Sequence changes in a minibinder against a Rhodococcus thioesterase

The target is a thioesterase from Rhodococcus: MPRYTIPLRNNPRPDAPESVSRHVPFYCAHEAAAGAWTRAIGEACGDLLDPVTQTAVVNVVSNFGRELFTGDADVDVTVDRIGTTSLTLLITIEQDGVQAAEVTATLVQLDSSRVNSAPWSPAQIAAFETLRSELAVQTP

The starting minibinder is: MHERTLEALSSESVFEQLDEFFFRLREESEVSGVTLTYQRIRIDGKPVFRIVVRFRRRRRFAN

All structures and binding outcomes below are computed predictions, not laboratory measurements.

Predicted binding deteriorates sharply from the starting design after three binder changes: phenylalanine 22 to valine, valine 34 to tryptophan and leucine 36 to arginine. Originally, helix residue Phe22 and strand residues Val34 and Leu36 all rest against target Phe26, and the strand pair also meets target Phe64. The variant cannot be placed reliably, perhaps because this nonpolar cluster accepts neither extra bulk nor charge.

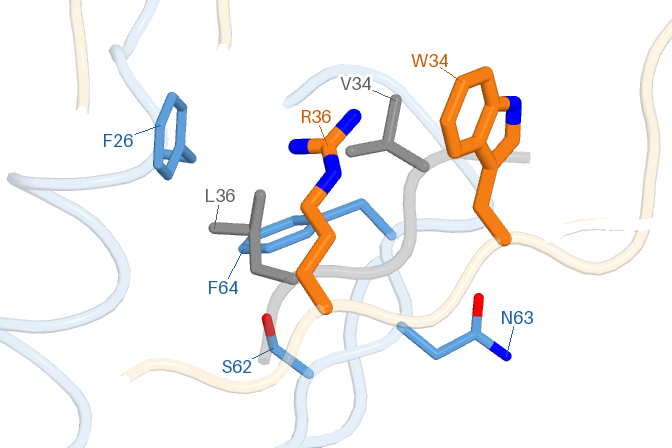
Leucine 36 to arginine and valine 34 to tryptophan, with old side chains gray, new ones orange and target Phe26, Ser62, Asn63 and Phe64 blue. Here and below, any dashes link polar atoms that lie close in one sampled model; only those that persist from model to model count as bonds in the text.

Changing phenylalanine 15 to methionine, threonine 37 to phenylalanine and tyrosine 38 to leucine is predicted to reduce affinity greatly compared with the running best, still the starting design. Met15 in the helix keeps target Phe26, Tyr27 and His30 as neighbors, and Phe37 in the strand keeps target Val61. Leu38 loses target His30, and binder Gln39 loses its hydrogen bond to target Asn59. No single cause is isolated.

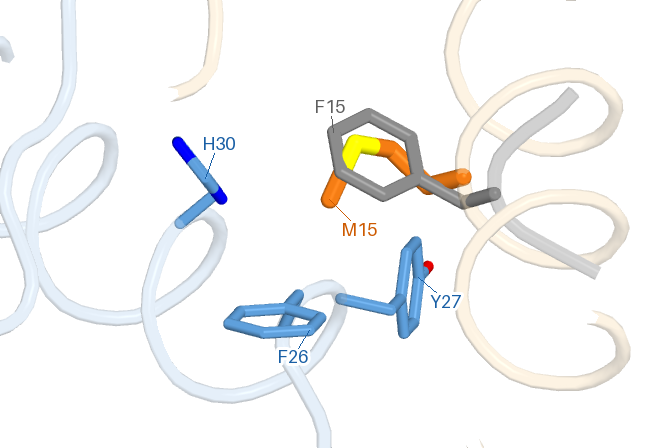
Phenylalanine 15 to methionine, beside target Phe26, Tyr27 and His30.

With glutamate 7 to tyrosine, phenylalanine 15 to tryptophan and leucine 18 to tyrosine, modelled binding goes down steeply. Binder Glu7 has no stable target contact, whereas Phe15 and Leu18 both lie against target Phe26. No dependable binding mode emerges, possibly because the larger rings crowd that residue.

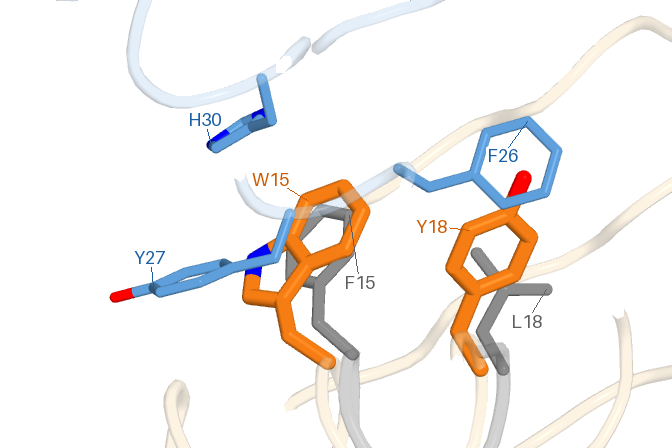
Phenylalanine 15 to tryptophan and leucine 18 to tyrosine, overlaid on the earlier pose near target Phe26, Tyr27 and His30.

Predicted binding improves after changing phenylalanine 23 to aspartate, and this variant becomes the running best. The helix gives up the ring's contacts with target Ala16, Pro17 and Val20, and Asp23 finds no steady partner. Binder Glu20 loses its salt bridge to target Arg13, but binder Arg40 gains a backbone hydrogen bond with target Val58. Removing the ring may let the strands pair further.

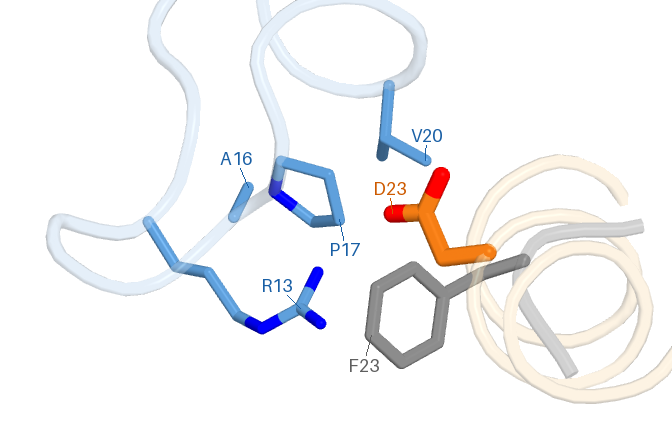
Phenylalanine 23 to aspartate, with target Arg13, Ala16, Pro17 and Val20.

Arginine 26 to glutamine is expected to reduce affinity greatly compared with the new running best. From the helix, Arg26 lies against target His23, hydrogen bonds to it and forms a salt bridge with target Glu67. The shorter, neutral glutamine cannot supply that charge pair, and the binder's placement becomes uncertain.

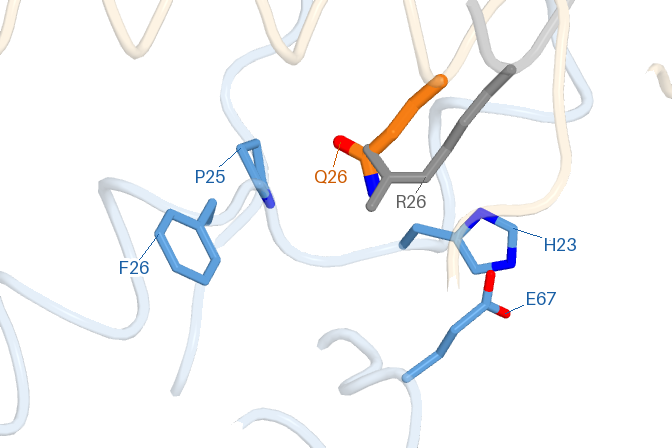
Arginine 26 to glutamine, with target His23, Pro25, Phe26 and Glu67.

With phenylalanine 15 to serine, computed binding goes down sharply. Binder Phe15 sits among the rings of target Phe26, Tyr27 and His30, a surface that a small polar side chain probably cannot cover. The variant yields no reliable complex.

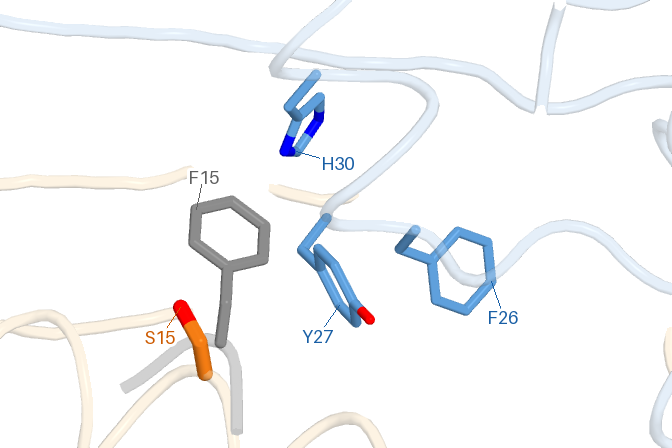
Phenylalanine 15 to serine, facing target Phe26, Tyr27 and His30.

Modelled binding deteriorates greatly after changing leucine 18 to valine, arginine 26 to alanine and glutamate 27 to isoleucine. Val18 still reaches target Phe26, but the other two helix positions lose their salt bridges to target Glu67 and Arg13. The contact with target His23 and the backbone bond to target Val58 also disappear. Given the glutamine result, losing binder Arg26 plausibly contributes.

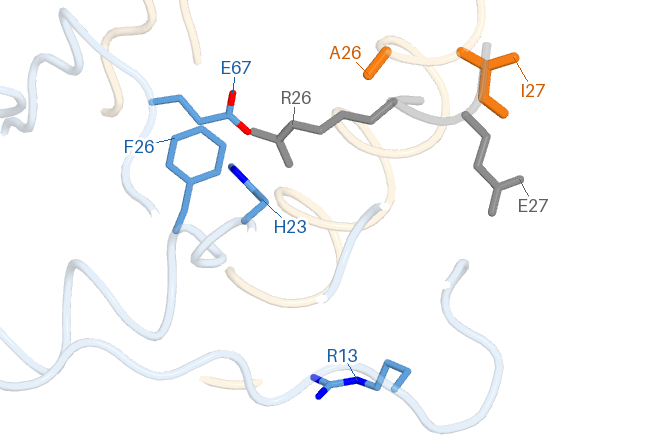
Arginine 26 to alanine and glutamate 27 to isoleucine, with target Arg13, His23, Phe26 and Glu67.

Arginine 26 to asparagine is predicted to reduce affinity far below that of the running best. Asn26 has no lasting target contact, and binder Phe15 and Asp19 lose interactions around target Pro25 and Phe26. The long arginine therefore seems to help seat the whole helix.

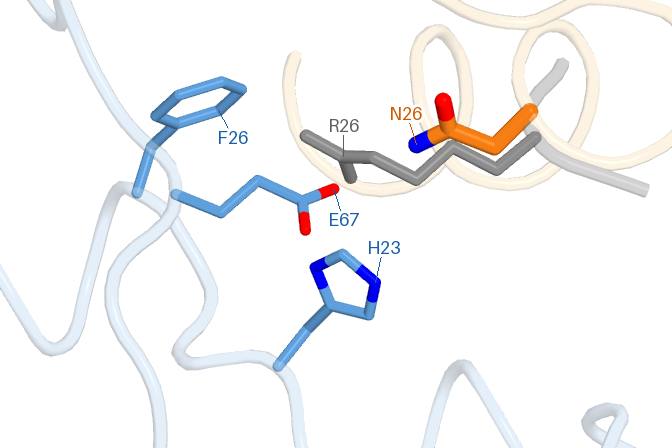
Arginine 26 to asparagine, near target His23, Phe26 and Glu67.

With phenylalanine 15 to tryptophan, tyrosine 38 to leucine and arginine 40 to proline, predicted binding goes down. Trp15 keeps the same aromatic partners, and Leu38 holds target Val60 but not His30. Pro40 exchanges the backbone bond to target Val58 for packing against it. These contacts do not reveal which change is responsible.

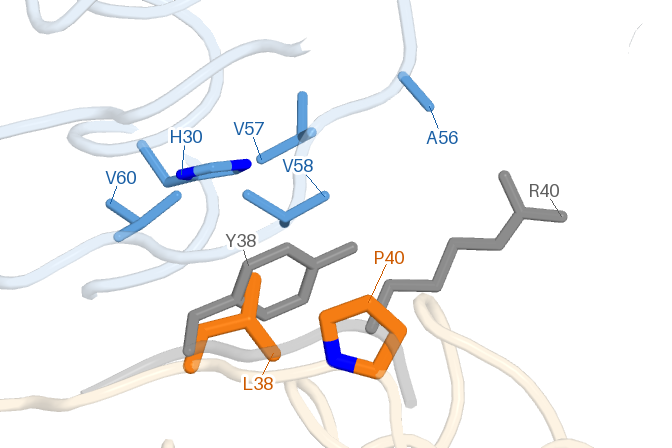
Tyrosine 38 to leucine and arginine 40 to proline, with target His30, Val58 and Val60.

Computed binding remains comparable after changing leucine 36 to isoleucine, which is not carried forward. Both residues fit against target Phe26 and Phe64 and share a backbone hydrogen bond with target Ser62. Similar size and hydrophobicity appear sufficient at this strand position.

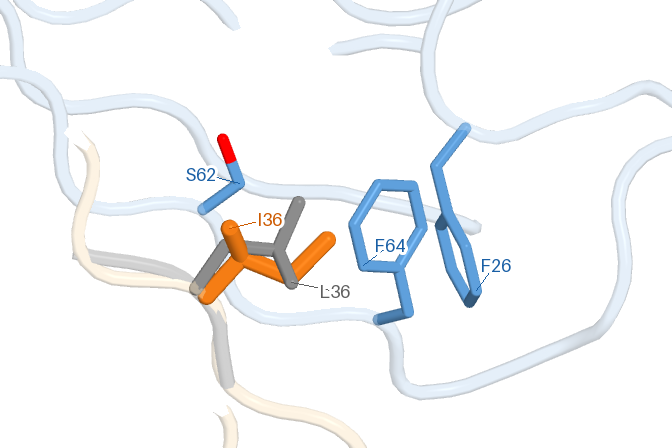
Leucine 36 to isoleucine, beside target Phe26, Ser62 and Phe64.

Changing phenylalanine 15 to leucine, leucine 18 to valine and glutamate 27 to lysine is predicted to reduce affinity greatly. Val18 retains target Phe26, but Leu15 reaches only target Tyr27 and His30. The charge reversal at binder position 27 removes the salt bridge to target Arg13, and the hydrogen bond to target Asn59 is also lost. Thinner coverage of target Phe26 may be part of the cost.

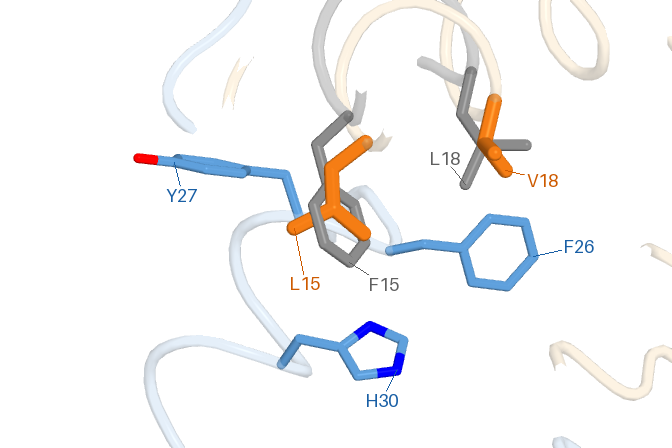
Phenylalanine 15 to leucine and leucine 18 to valine, with target Phe26, Tyr27 and His30.

With glutamate 12 to arginine, modelled binding stays put, and the running best keeps its glutamate. Either side chain only grazes target Tyr27, suggesting that charge matters little at this edge of the helix.

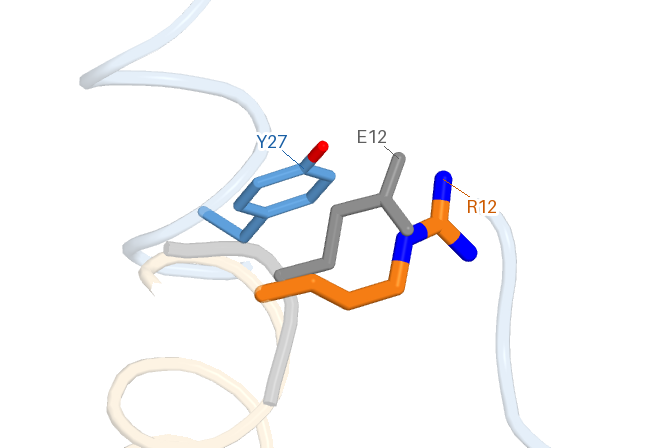
Glutamate 12 to arginine, near target Tyr27.

Predicted binding deteriorates after changing leucine 18 to asparagine, tyrosine 38 to histidine and glutamine 39 to arginine. Asn18 scarcely reaches target Phe26, and His38 keeps only its backbone bond to target Val60. Arg39 leans on target Asn59 without the former hydrogen bond. Replacing packing residues with more polar ones may loosen both helix and strand.

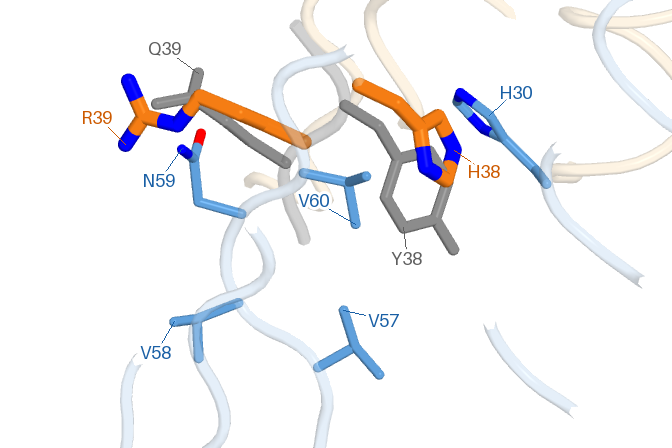
Tyrosine 38 to histidine and glutamine 39 to arginine, with target His30, Asn59 and Val60.

Compared with the running best, changing glycine 33 to leucine, valine 34 to alanine and tyrosine 38 to phenylalanine is expected to reduce affinity sharply. Phe38 preserves the tyrosine's contacts. Loop residue Leu33 now covers target Phe26 and Phe64, while Ala34 keeps only its backbone bond. Binder Leu36 loses target Phe64, and binder Thr35 its hydrogen bond to target Asn63, so packing from the loop may be a poor substitute for a closely seated strand.

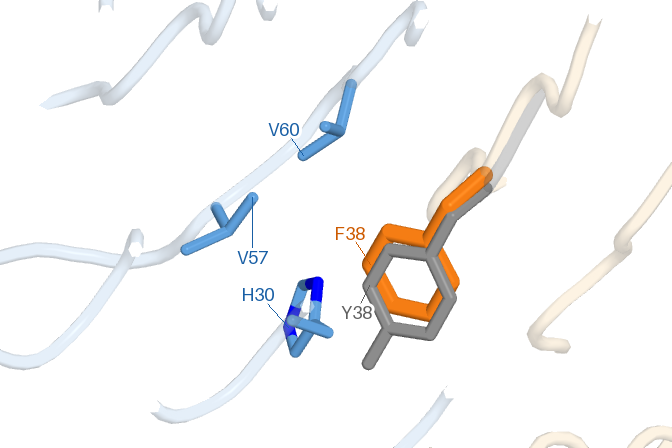
Tyrosine 38 to phenylalanine, beside target His30, Val57 and Val60.

With glutamine 17 to leucine, arginine 26 to lysine and tyrosine 38 to leucine, computed binding goes down. Helix position 17 has no steady target contact in either form, and Leu38 again lacks target His30. Lys26 keeps the salt bridge to target Glu67 but loses target His23. Charge alone may not replace arginine's flat, hydrogen-bonding head, although lysine is not tested separately.

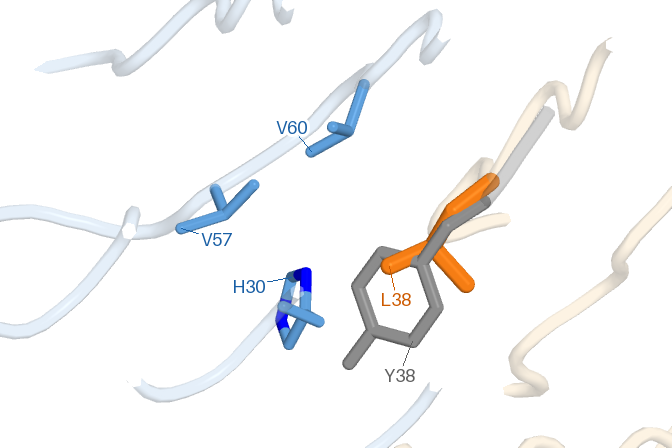
Tyrosine 38 to leucine, beside target His30, Val57 and Val60.

Modelled binding improves after changing arginine 40 to proline alone, and Pro40 joins Asp23 in the running best. Proline has no backbone amide hydrogen to donate, and the bond to target Val58 gives way to packing against target Val57. A rigid, nonpolar residue may suit this end of the strand. The earlier decline with Pro40 thus probably reflects the accompanying changes.

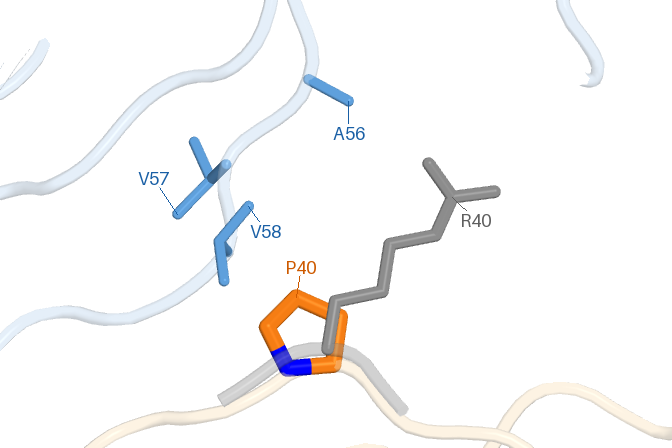
Arginine 40 to proline, with target Ala56, Val57 and Val58.

Changing serine 11 to valine, tyrosine 38 to leucine and valine 53 to alanine is predicted to enhance affinity over the running best, and all three are kept. Val11 in the helix newly brushes target Tyr27 and His30, while Ala53, on another strand, remains without steady target contact. Leu38 retains target Val60 but releases His30 and Val57, and binder Pro40 shifts to target Val58. The contacts do not clearly explain the gain, and no single change can be credited.

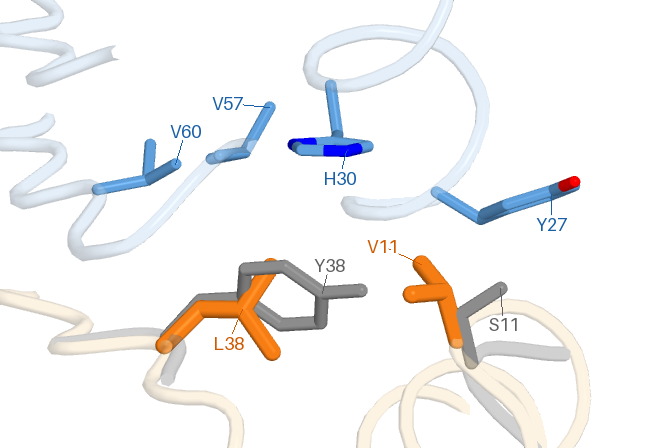
Tyrosine 38 to leucine and serine 11 to valine, with target Tyr27, His30, Val57 and Val60.

The best design overall carries Val11, Asp23, Leu38, Pro40 and Ala53, has a confidently modelled interface and is predicted to bind far better than the start: MHERTLEALSVESVFEQLDEFFDRLREESEVSGVTLTLQPIRIDGKPVFRIVARFRRRRRFAN

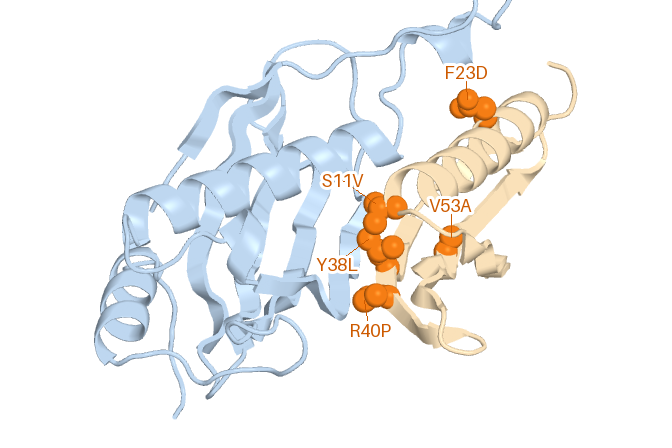
The final complex, with the target pale blue, the binder pale orange and side chains that differ from the start as orange spheres.

The predictions favor a binder that surrounds target Phe26 with nonpolar side chains: Phe15, Leu18 and Phe22 from the helix, and Val34 and leucine or isoleucine 36 from the strand. Binder Asp19 adds hydrogen bonds to the backbone of target Phe26 and Tyr27. Single changes most clearly support keeping binder Phe15 and Arg26, the latter resting on target His23 even though its salt bridge is absent from the final model.

They also favor a strand that pairs with the backbone of target Phe64, Ser62 and Val60 through positions 34, 36 and 38, with polar Thr35 and Gln39 bonding to target Asn63 and Asn59. Binder position 38 accommodates tyrosine or, in a suitable context, leucine. Proline is preferred to arginine at 40, and aspartate to phenylalanine at 23. The predictions disfavor a small polar residue at 15 and shorter neutral residues at 26. Combined changes suggest, less certainly, avoiding added bulk, charge or lost packing around target Phe26 and Phe64.